Side-chain swaps in a nanobody against a bacterial ferredoxin

Target, a bacterial ferredoxin: MDNDPFQSLVKKLKIKPGVKHIFLCADQRRAKCCSYEDGMKSWDYLKNRTAELVREEKINVLRTKANCLRFCFKGPIIVIYPDAVWYHSCTPVVIEKILERHIKQGKVVKEYEINLRFLGKK

Starting nanobody, numbered sequentially along the chain: QVQLQESGGGLVQPGGSLRLSCAASGDTSRVKYVGWYRQAPGHQRELVAVKFTGSSPDYTESVKGRFTISRDNARKMVYLQMNSLKPEDTAVYYCNAMSIYYSGGGSITERYWGQGTQVTVSS

The predicted pose of the binder on its target:
Amino acid sequence: MDNDPFQSLVKKLKIKPGVKHIFLCADQRRAKCCSYEDGMKSWDYLKNRTAELVREEKINVLRTKANCLRFCFKGPIIVIYPDAVWYHSCTPVVIEKILERHIKQGKVVKEYEINLRFLGKK
Amino acid sequence: QVQLQESGGGLVQPGGSLRLSCAASGDTSRVKYVGWYRQAPGHQRELVAVKFTGSSPDYTESVKGRFTISRDNARKMVYLQMNSLKPEDTAVYYCNAMSIYYSGGGSITERYWGQGTQVTVSS
């Protein structure tokens, strides 16, 4: 087990079914919804804060910088899986709210949630 | 290994101004960002302003246009200029810094806090 590099990484990252994974759009060269600077500022904050949450508070959360999430309006954009919740205007201040409320307490930050209208029958 | 100490809080009338100061000591060469948080009685601590090295600052919506964070690296100072103060700004304000240290195959993030300074906005 400890000699298997895949199992070593799974253990290091604490990958389990249901672990929350935060995807942030950043590092795009053609800024249509947010500037490169704004995206990378938010990524730097997210990266460092989630690393701290894992190390010091033992909160299992993953993060990924995605060049583009195809949702290029009112960025930076975050999506969190498996919850399938999308957030707009994800500046460092908004990211801190998402981490404290959504990640730690399970409470969606409604003010910044992108309302995904589901076509319900009846 | 960073120590932070706030000053400049006090009592001020609505519409007034205060400048909070945060003196940093120790190894500040690895500080990635500095920020100000506040906590009012019965509320969770909230991020008010953050300044990344080499980037423009970010503010919570309720203070945009009124508060300005700045950093003087030569003097190891962080400031929060607070203008047009409102009763809703009443809180204990905390200076915060985050450093990144690289250590064998990874990085270590350390956050440092001051003890806080009371700001009271009251007629």
């Amino acid at each position: 087990m400890d000699n298997d590099p895949f199992q070593s990484l799974v253990k290091k990252l604490k990958i389990k079914p249901g672990v929350k994974h935060i995807f942030l759009c950043a590092d795009q060269r053609r800024a249509k919804c947010c500037s490169y600077e704004d995206g990378m500022k938010s990524w730097d904050y997210l990266k460092n804060r989630t690393a701290e949450l894992v190390r010091e508070e033992k909160i299992n959360v993953l993060r990924t910088k995605a060049n583009c999430l195809r949702f290029c309006f009112k960025g930076p954009i975050i999506v969190i899986y498996p919850d399938a919740v999308w957030y707009h205007s994800c500046t460092p201040v908004v990211i801190e709210k998402i981490l404290e409320r959504h990640i730690k307490q399970g409470k969606v930050v409604k003010e910044y949630e992108i309302n995904l209208r589901f076509l319900g029958k009846k | 290994q960073v120590q932070l100490q706030e000053s400049g809080g006090g009592l001020v009338q609505p519409g007034g101004s205060l400048r909070l100061s945060c003196a940093a000591s120790g190894d500040t060469s690895r500080v990635k960002y500095v920020g100000w948080y506040r906590q009012a009685p019965g509320h969770q601590r909230e991020l008010v302003a953050v300044k990344f090295t080499g980037s423009s600052p970010d503010y919570t919506e309720s203070v945009k246009g009124r508060f300005t964070i700045s950093r003087d690296n030569a003097r190891k100072m962080v400031y929060l200029q607070m203008n047009s103060l409102k009763p809703e700004d009443t809180a204990v304000y905390y200076c915060n810094a985050m450093s990144i240290y690289y250590s064998g195959g990874g990085s270590i993030t350390e956050r440092y806090w001051g003890q806080g300074t009371q700001v009271t906005v009251s007629s």

Every structure here, and every gain, loss or tie in binding, was computed rather than measured.

Step 1. We began with Y33W in the binder's CDR1, where the tyrosine lay against Y45 on a target helix. Were the binder to take on this swap, the predicted result would be essentially no change in binding, so the starting design remained the incumbent. Tryptophan kept the Y45 contact and reached target N48, suggesting room for a larger ring but little reward.

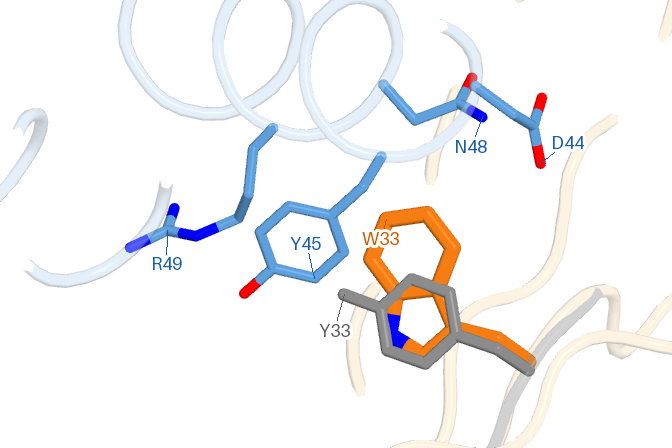
Y33W beside target D44, Y45, N48 and R49, with the old side chain gray, the new one orange and target residues blue. The close-ups each come from a single predicted structure, whose polar contacts are dashed; the text counts only contacts that most of the models share.

Step 2. Next came S56D/G105L. In CDR2, S56 hydrogen-bonded through its backbone to target K41, while G105 in CDR3 had no lasting contact. Per the predictions, the pair appeared neutral and was set aside. The aspartate only grazed K41, forming no salt bridge, and the leucine found no steady partner.

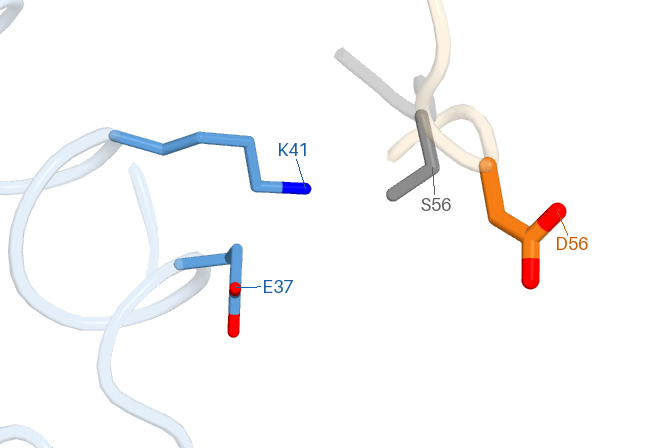
S56D with target E37 and K41.

Step 3. Y33I/D58F replaced the ring on target Y45 and a CDR2 aspartate that lay along target T91, P92 and V93, hydrogen-bonding to T91 and the V93 backbone. My guess from the modelling was that this weakened binding, and the incumbent stayed. The variant could not be placed reliably. Losing either the ring or the polar bonds might have been responsible.

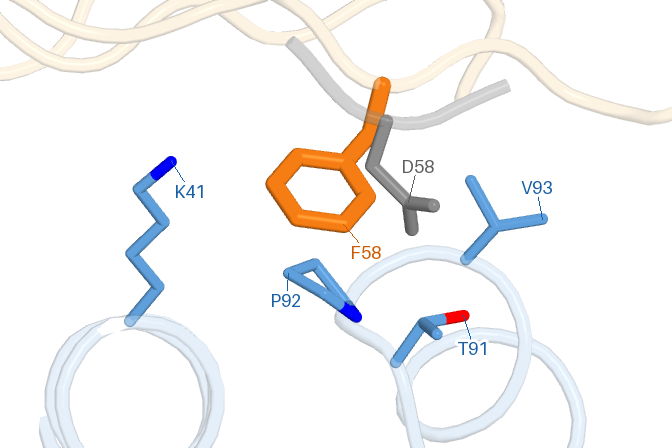
D58F with target K41, T91, P92 and V93.

Step 4. S55D/E110D changed a CDR2 serine that brushed target E37 and K41, and a CDR3 glutamate without a regular partner. Bearing these swaps, the binder was predicted to bind less strongly, and both were dropped. No dependable pose emerged. The new acid near E37 may have been repelled, though neither swap was tested alone.

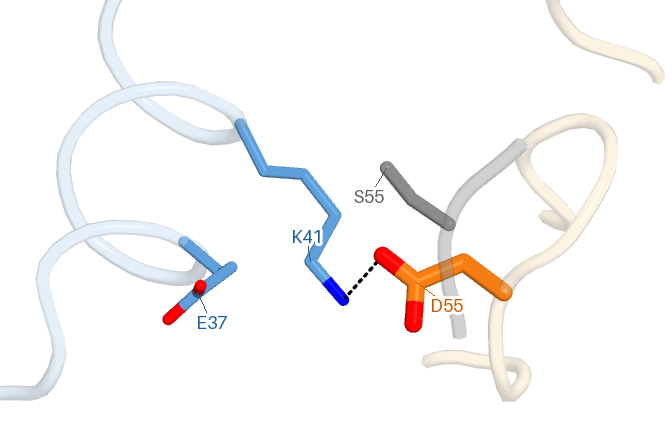
S55D with target E37 and K41.

Step 5. Y33G/F52V exchanged both rings resting on target Y45; F52, in CDR2, also touched target K41 and P92. Were the binder to adopt these, the expected result would be a loss of binding, so neither was kept. Its position became uncertain, plausibly because so much packing surface disappeared at once.

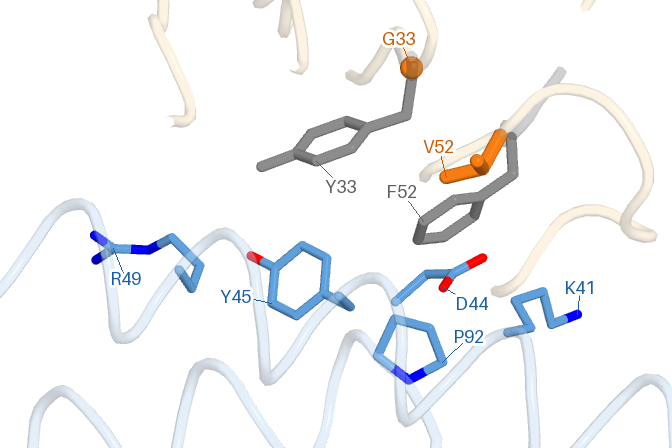
Y33G/F52V laid onto the earlier pose, with target K41, D44, Y45 and P92.

Step 6. K32S altered a CDR1 lysine that packed against target D44 and formed a salt bridge with it. In the calculations, it appeared to compromise binding, and the lysine stayed. There was no trustworthy pose to inspect, but serine is short and uncharged, so the missing charge pair was the likely cause.

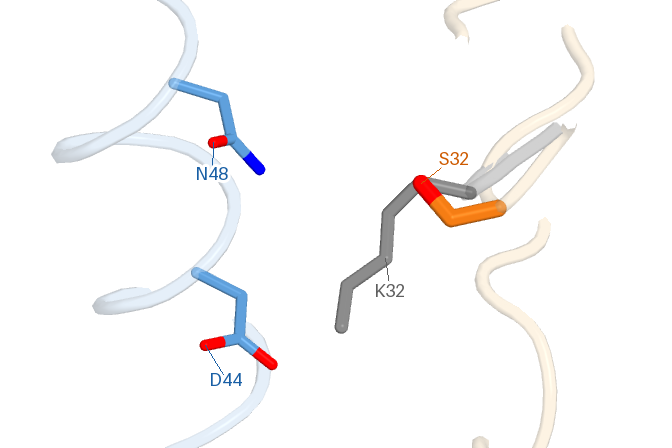
K32S laid onto the earlier pose, with target D44 and N48.

Step 7. S99V changed a CDR3 serine that made no steady contact with the target. My reading of the prediction was that it strengthened binding, and this became the incumbent. The valine found no partner either, but binder D58 traded its hydrogen bonds to target T91 and V93 for a salt bridge with target K41. Valine favors extended backbone and may have steadied the loop, although the contacts did not establish why it helped.

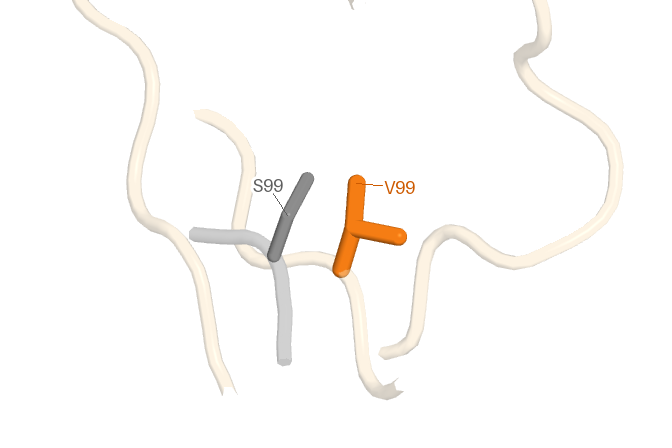
S99V, with no target residue close enough to draw.

Step 8. R111K involved a CDR3 arginine that salt-bridged target E52 and packed against both it and the like-charged target R49. Bearing lysine, the binder was predicted to bind far less strongly, and arginine was retained. The variant had no convincing pose. Since the charge was preserved, arginine's reach and flat, hydrogen-bonding guanidinium group probably mattered.

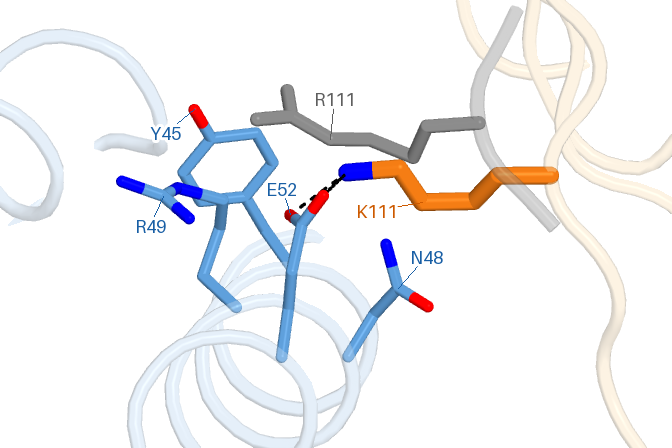
R111K with target Y45, N48, R49 and E52.

Step 9. F52L returned to the CDR2 ring lying on target K41, Y45 and P92. Were the binder to take on leucine, the computed result would be a large improvement in binding, and so it joined S99V in the incumbent. Leucine kept K41 and P92 but left Y45, which also lost its hydrogen bond to binder Y37. Meanwhile, binder Y33 gained hydrogen bonds to target D44 and the backbone of D44 and Y45. The smaller side chain perhaps let CDR1 settle against the helix. Valine, smaller still, had been tried only with Y33 removed.

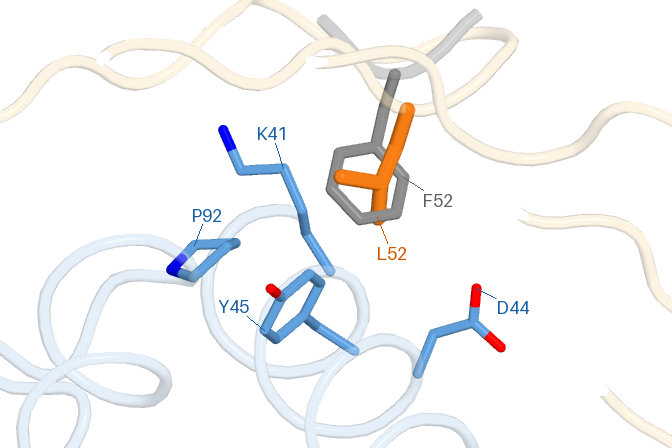
F52L with target K41, D44, Y45 and P92.

Step 10. We then had Y33K/I100K. By now Y33 packed on and hydrogen-bonded to target D44, Y45 and N48, while I100 in CDR3 leaned on N48. Per the model, the pair appeared to compromise binding severely and was discarded. K33 kept only packing on Y45, and K100 scarcely reached N48. The salt bridges from binder K32, E46 and D58 disappeared, though D58 regained its earlier hydrogen bonds. Flexible lysines probably fitted this patch poorly, but the blame could not be divided.

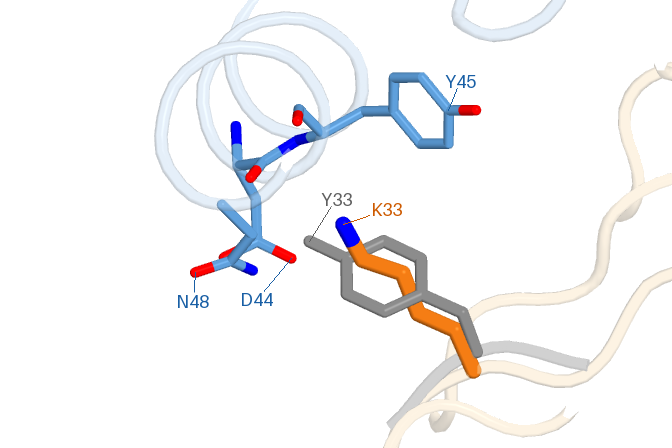
Y33K with target D44, Y45 and N48.

Step 11. P57F/Y59E changed CDR2 residues that only skimmed target K41 and V93, respectively. My estimate from the modelling was that this greatly weakened binding, leaving the incumbent in place. The binder shifted, with F57 on target E37 and E59 on K41. Its framework lost the Y37 hydrogen bond to target E96 and the E46 salt bridge to target K97. The original residues may have supported the loop's shape, with the new contacts failing to repay those losses.

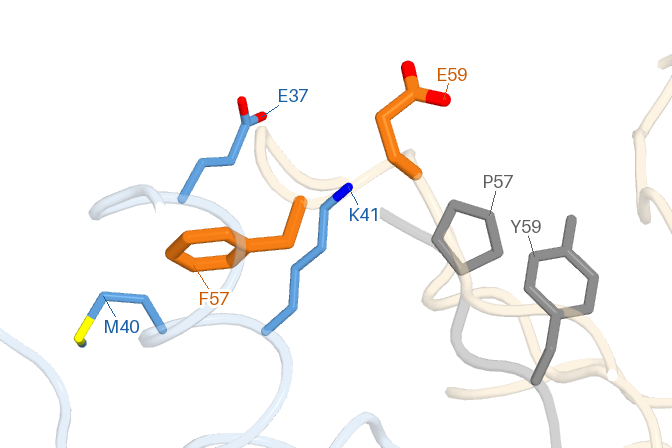
P57F/Y59E with target E37, M40 and K41, the old binder laid onto the new pose.

Step 12. I100V/T109A trimmed two CDR3 residues packed on target N48. T109 also hydrogen-bonded to N48 and, through its backbone, to target R55. Bearing both swaps, the binder was predicted to bind more strongly and became the incumbent. Alanine gave up the hydrogen bond to N48, but the packing and the backbone bond survived, and binder R111 added a salt bridge to target E96. Smaller side chains may have seated the loop better, though neither swap could be credited alone.

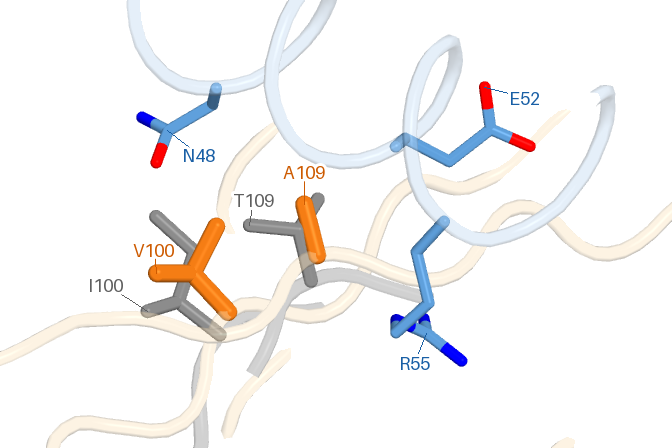
I100V/T109A with target N48, E52 and R55.

Step 13. Y33W/V100R revisited the tyrosine bonded to target D44, Y45 and N48, together with the valine on N48. Were the binder to carry these, predicted binding would be about the same, so the incumbent stood. Tryptophan lost the tyrosine's hydrogen bonds but packed on target Y45, N48 and R49. Arginine hydrogen-bonded to N48, and binder M98 and R111 made new contacts with target E52. The gains and losses seemingly balanced.

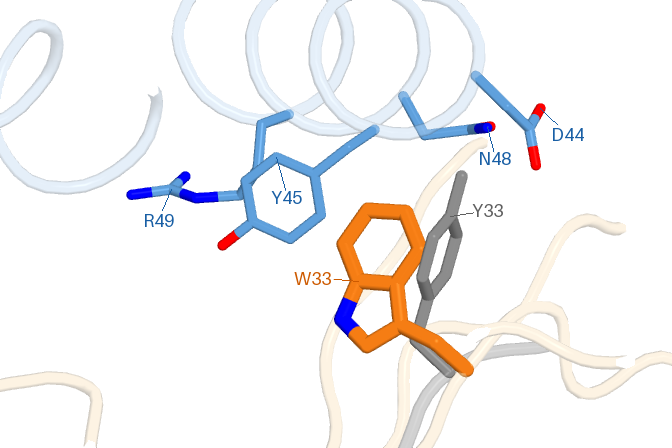
Y33W with target D44, Y45, N48 and R49.

Step 14. R30N replaced a CDR1 arginine with no persistent target contact. By the run's predictions, it appeared neutral and was not adopted. Asparagine was equally unengaged, so this charge probably contributed little.

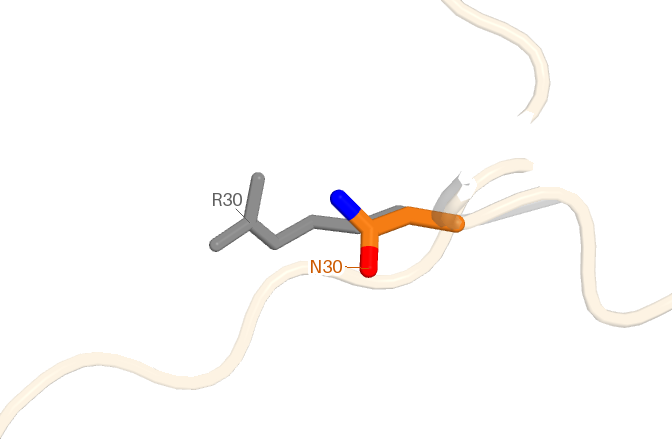
R30N, with no target residue near enough to show.

Step 15. D58N/Y59G changed the CDR2 aspartate that salt-bridged target K41 and packed on P92, plus the tyrosine grazing target V93. My guess, following the computation, was that this weakened binding sharply, and it was rejected. No reliable arrangement emerged. Asparagine cannot form the salt bridge, and glycine may have loosened the backbone; either could have contributed.

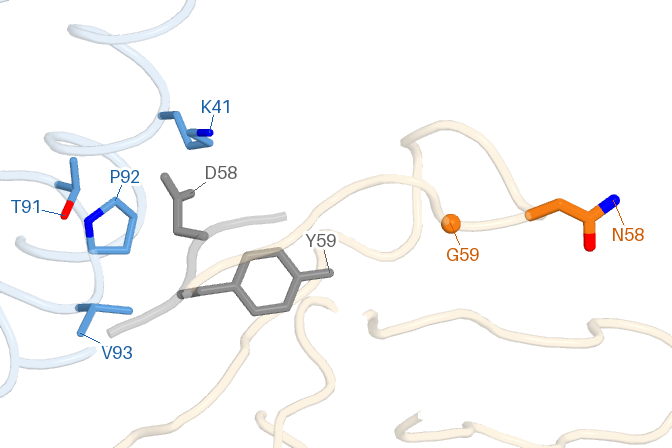
D58N/Y59G laid onto the earlier pose, with target K41, T91, P92 and V93.

Step 16. E110I replaced a CDR3 glutamate that now packed on and salt-bridged target R55, close to the like-charged target E56. Bearing isoleucine, the binder was predicted to bind with about the same strength, and the incumbent held. Isoleucine hardly met R55, and binder Y33 lost its contacts with target D44. Relief of repulsion from E56 may have offset these losses.

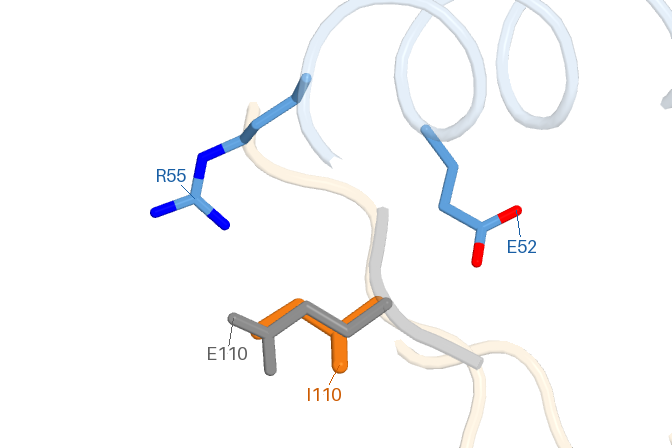
E110I with target E52 and R55.

The best design was the incumbent from step 12, carrying F52L/S99V/I100V/T109A. It had a confidently modelled interface and was predicted to bind far better than the starting nanobody.

Final sequence: QVQLQESGGGLVQPGGSLRLSCAASGDTSRVKYVGWYRQAPGHQRELVAVKLTGSSPDYTESVKGRFTISRDNARKMVYLQMNSLKPEDTAVYYCNAMVVYYSGGGSIAERYWGQGTQVTVSS

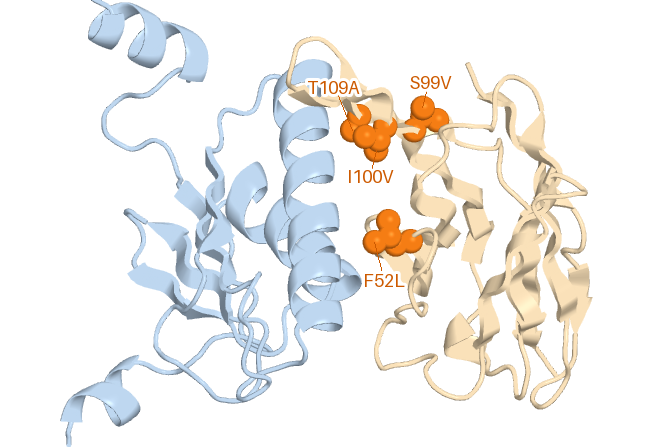
The final complex, with the target pale blue, the binder pale orange and side chains that differ from the start as orange spheres.

So what did this target want? The predictions favored charged partners along its helices: binder K32 for target D44, D58 for target K41, and arginine specifically at binder 111 for target E52 and E96. Between these, they favored a large aromatic at binder 33 against target Y45 and N48, and leucine over phenylalanine at 52 beside target K41. In CDR3 they preferred valine at 99 and the compact pair V100 and A109 on target N48. The framework also contributed, with Y37, E46 and L47 meeting target E96, K97 and V93, respectively.

The clearest swaps to avoid were K32S and R111K. The predictions also disfavored nonaromatic residues at binder 33, replacing D58 or Y59, and the S55D/E110D combination, although all that evidence came from paired swaps. Binder positions 30 and 110 each tolerated a neutral replacement, with no predicted gain.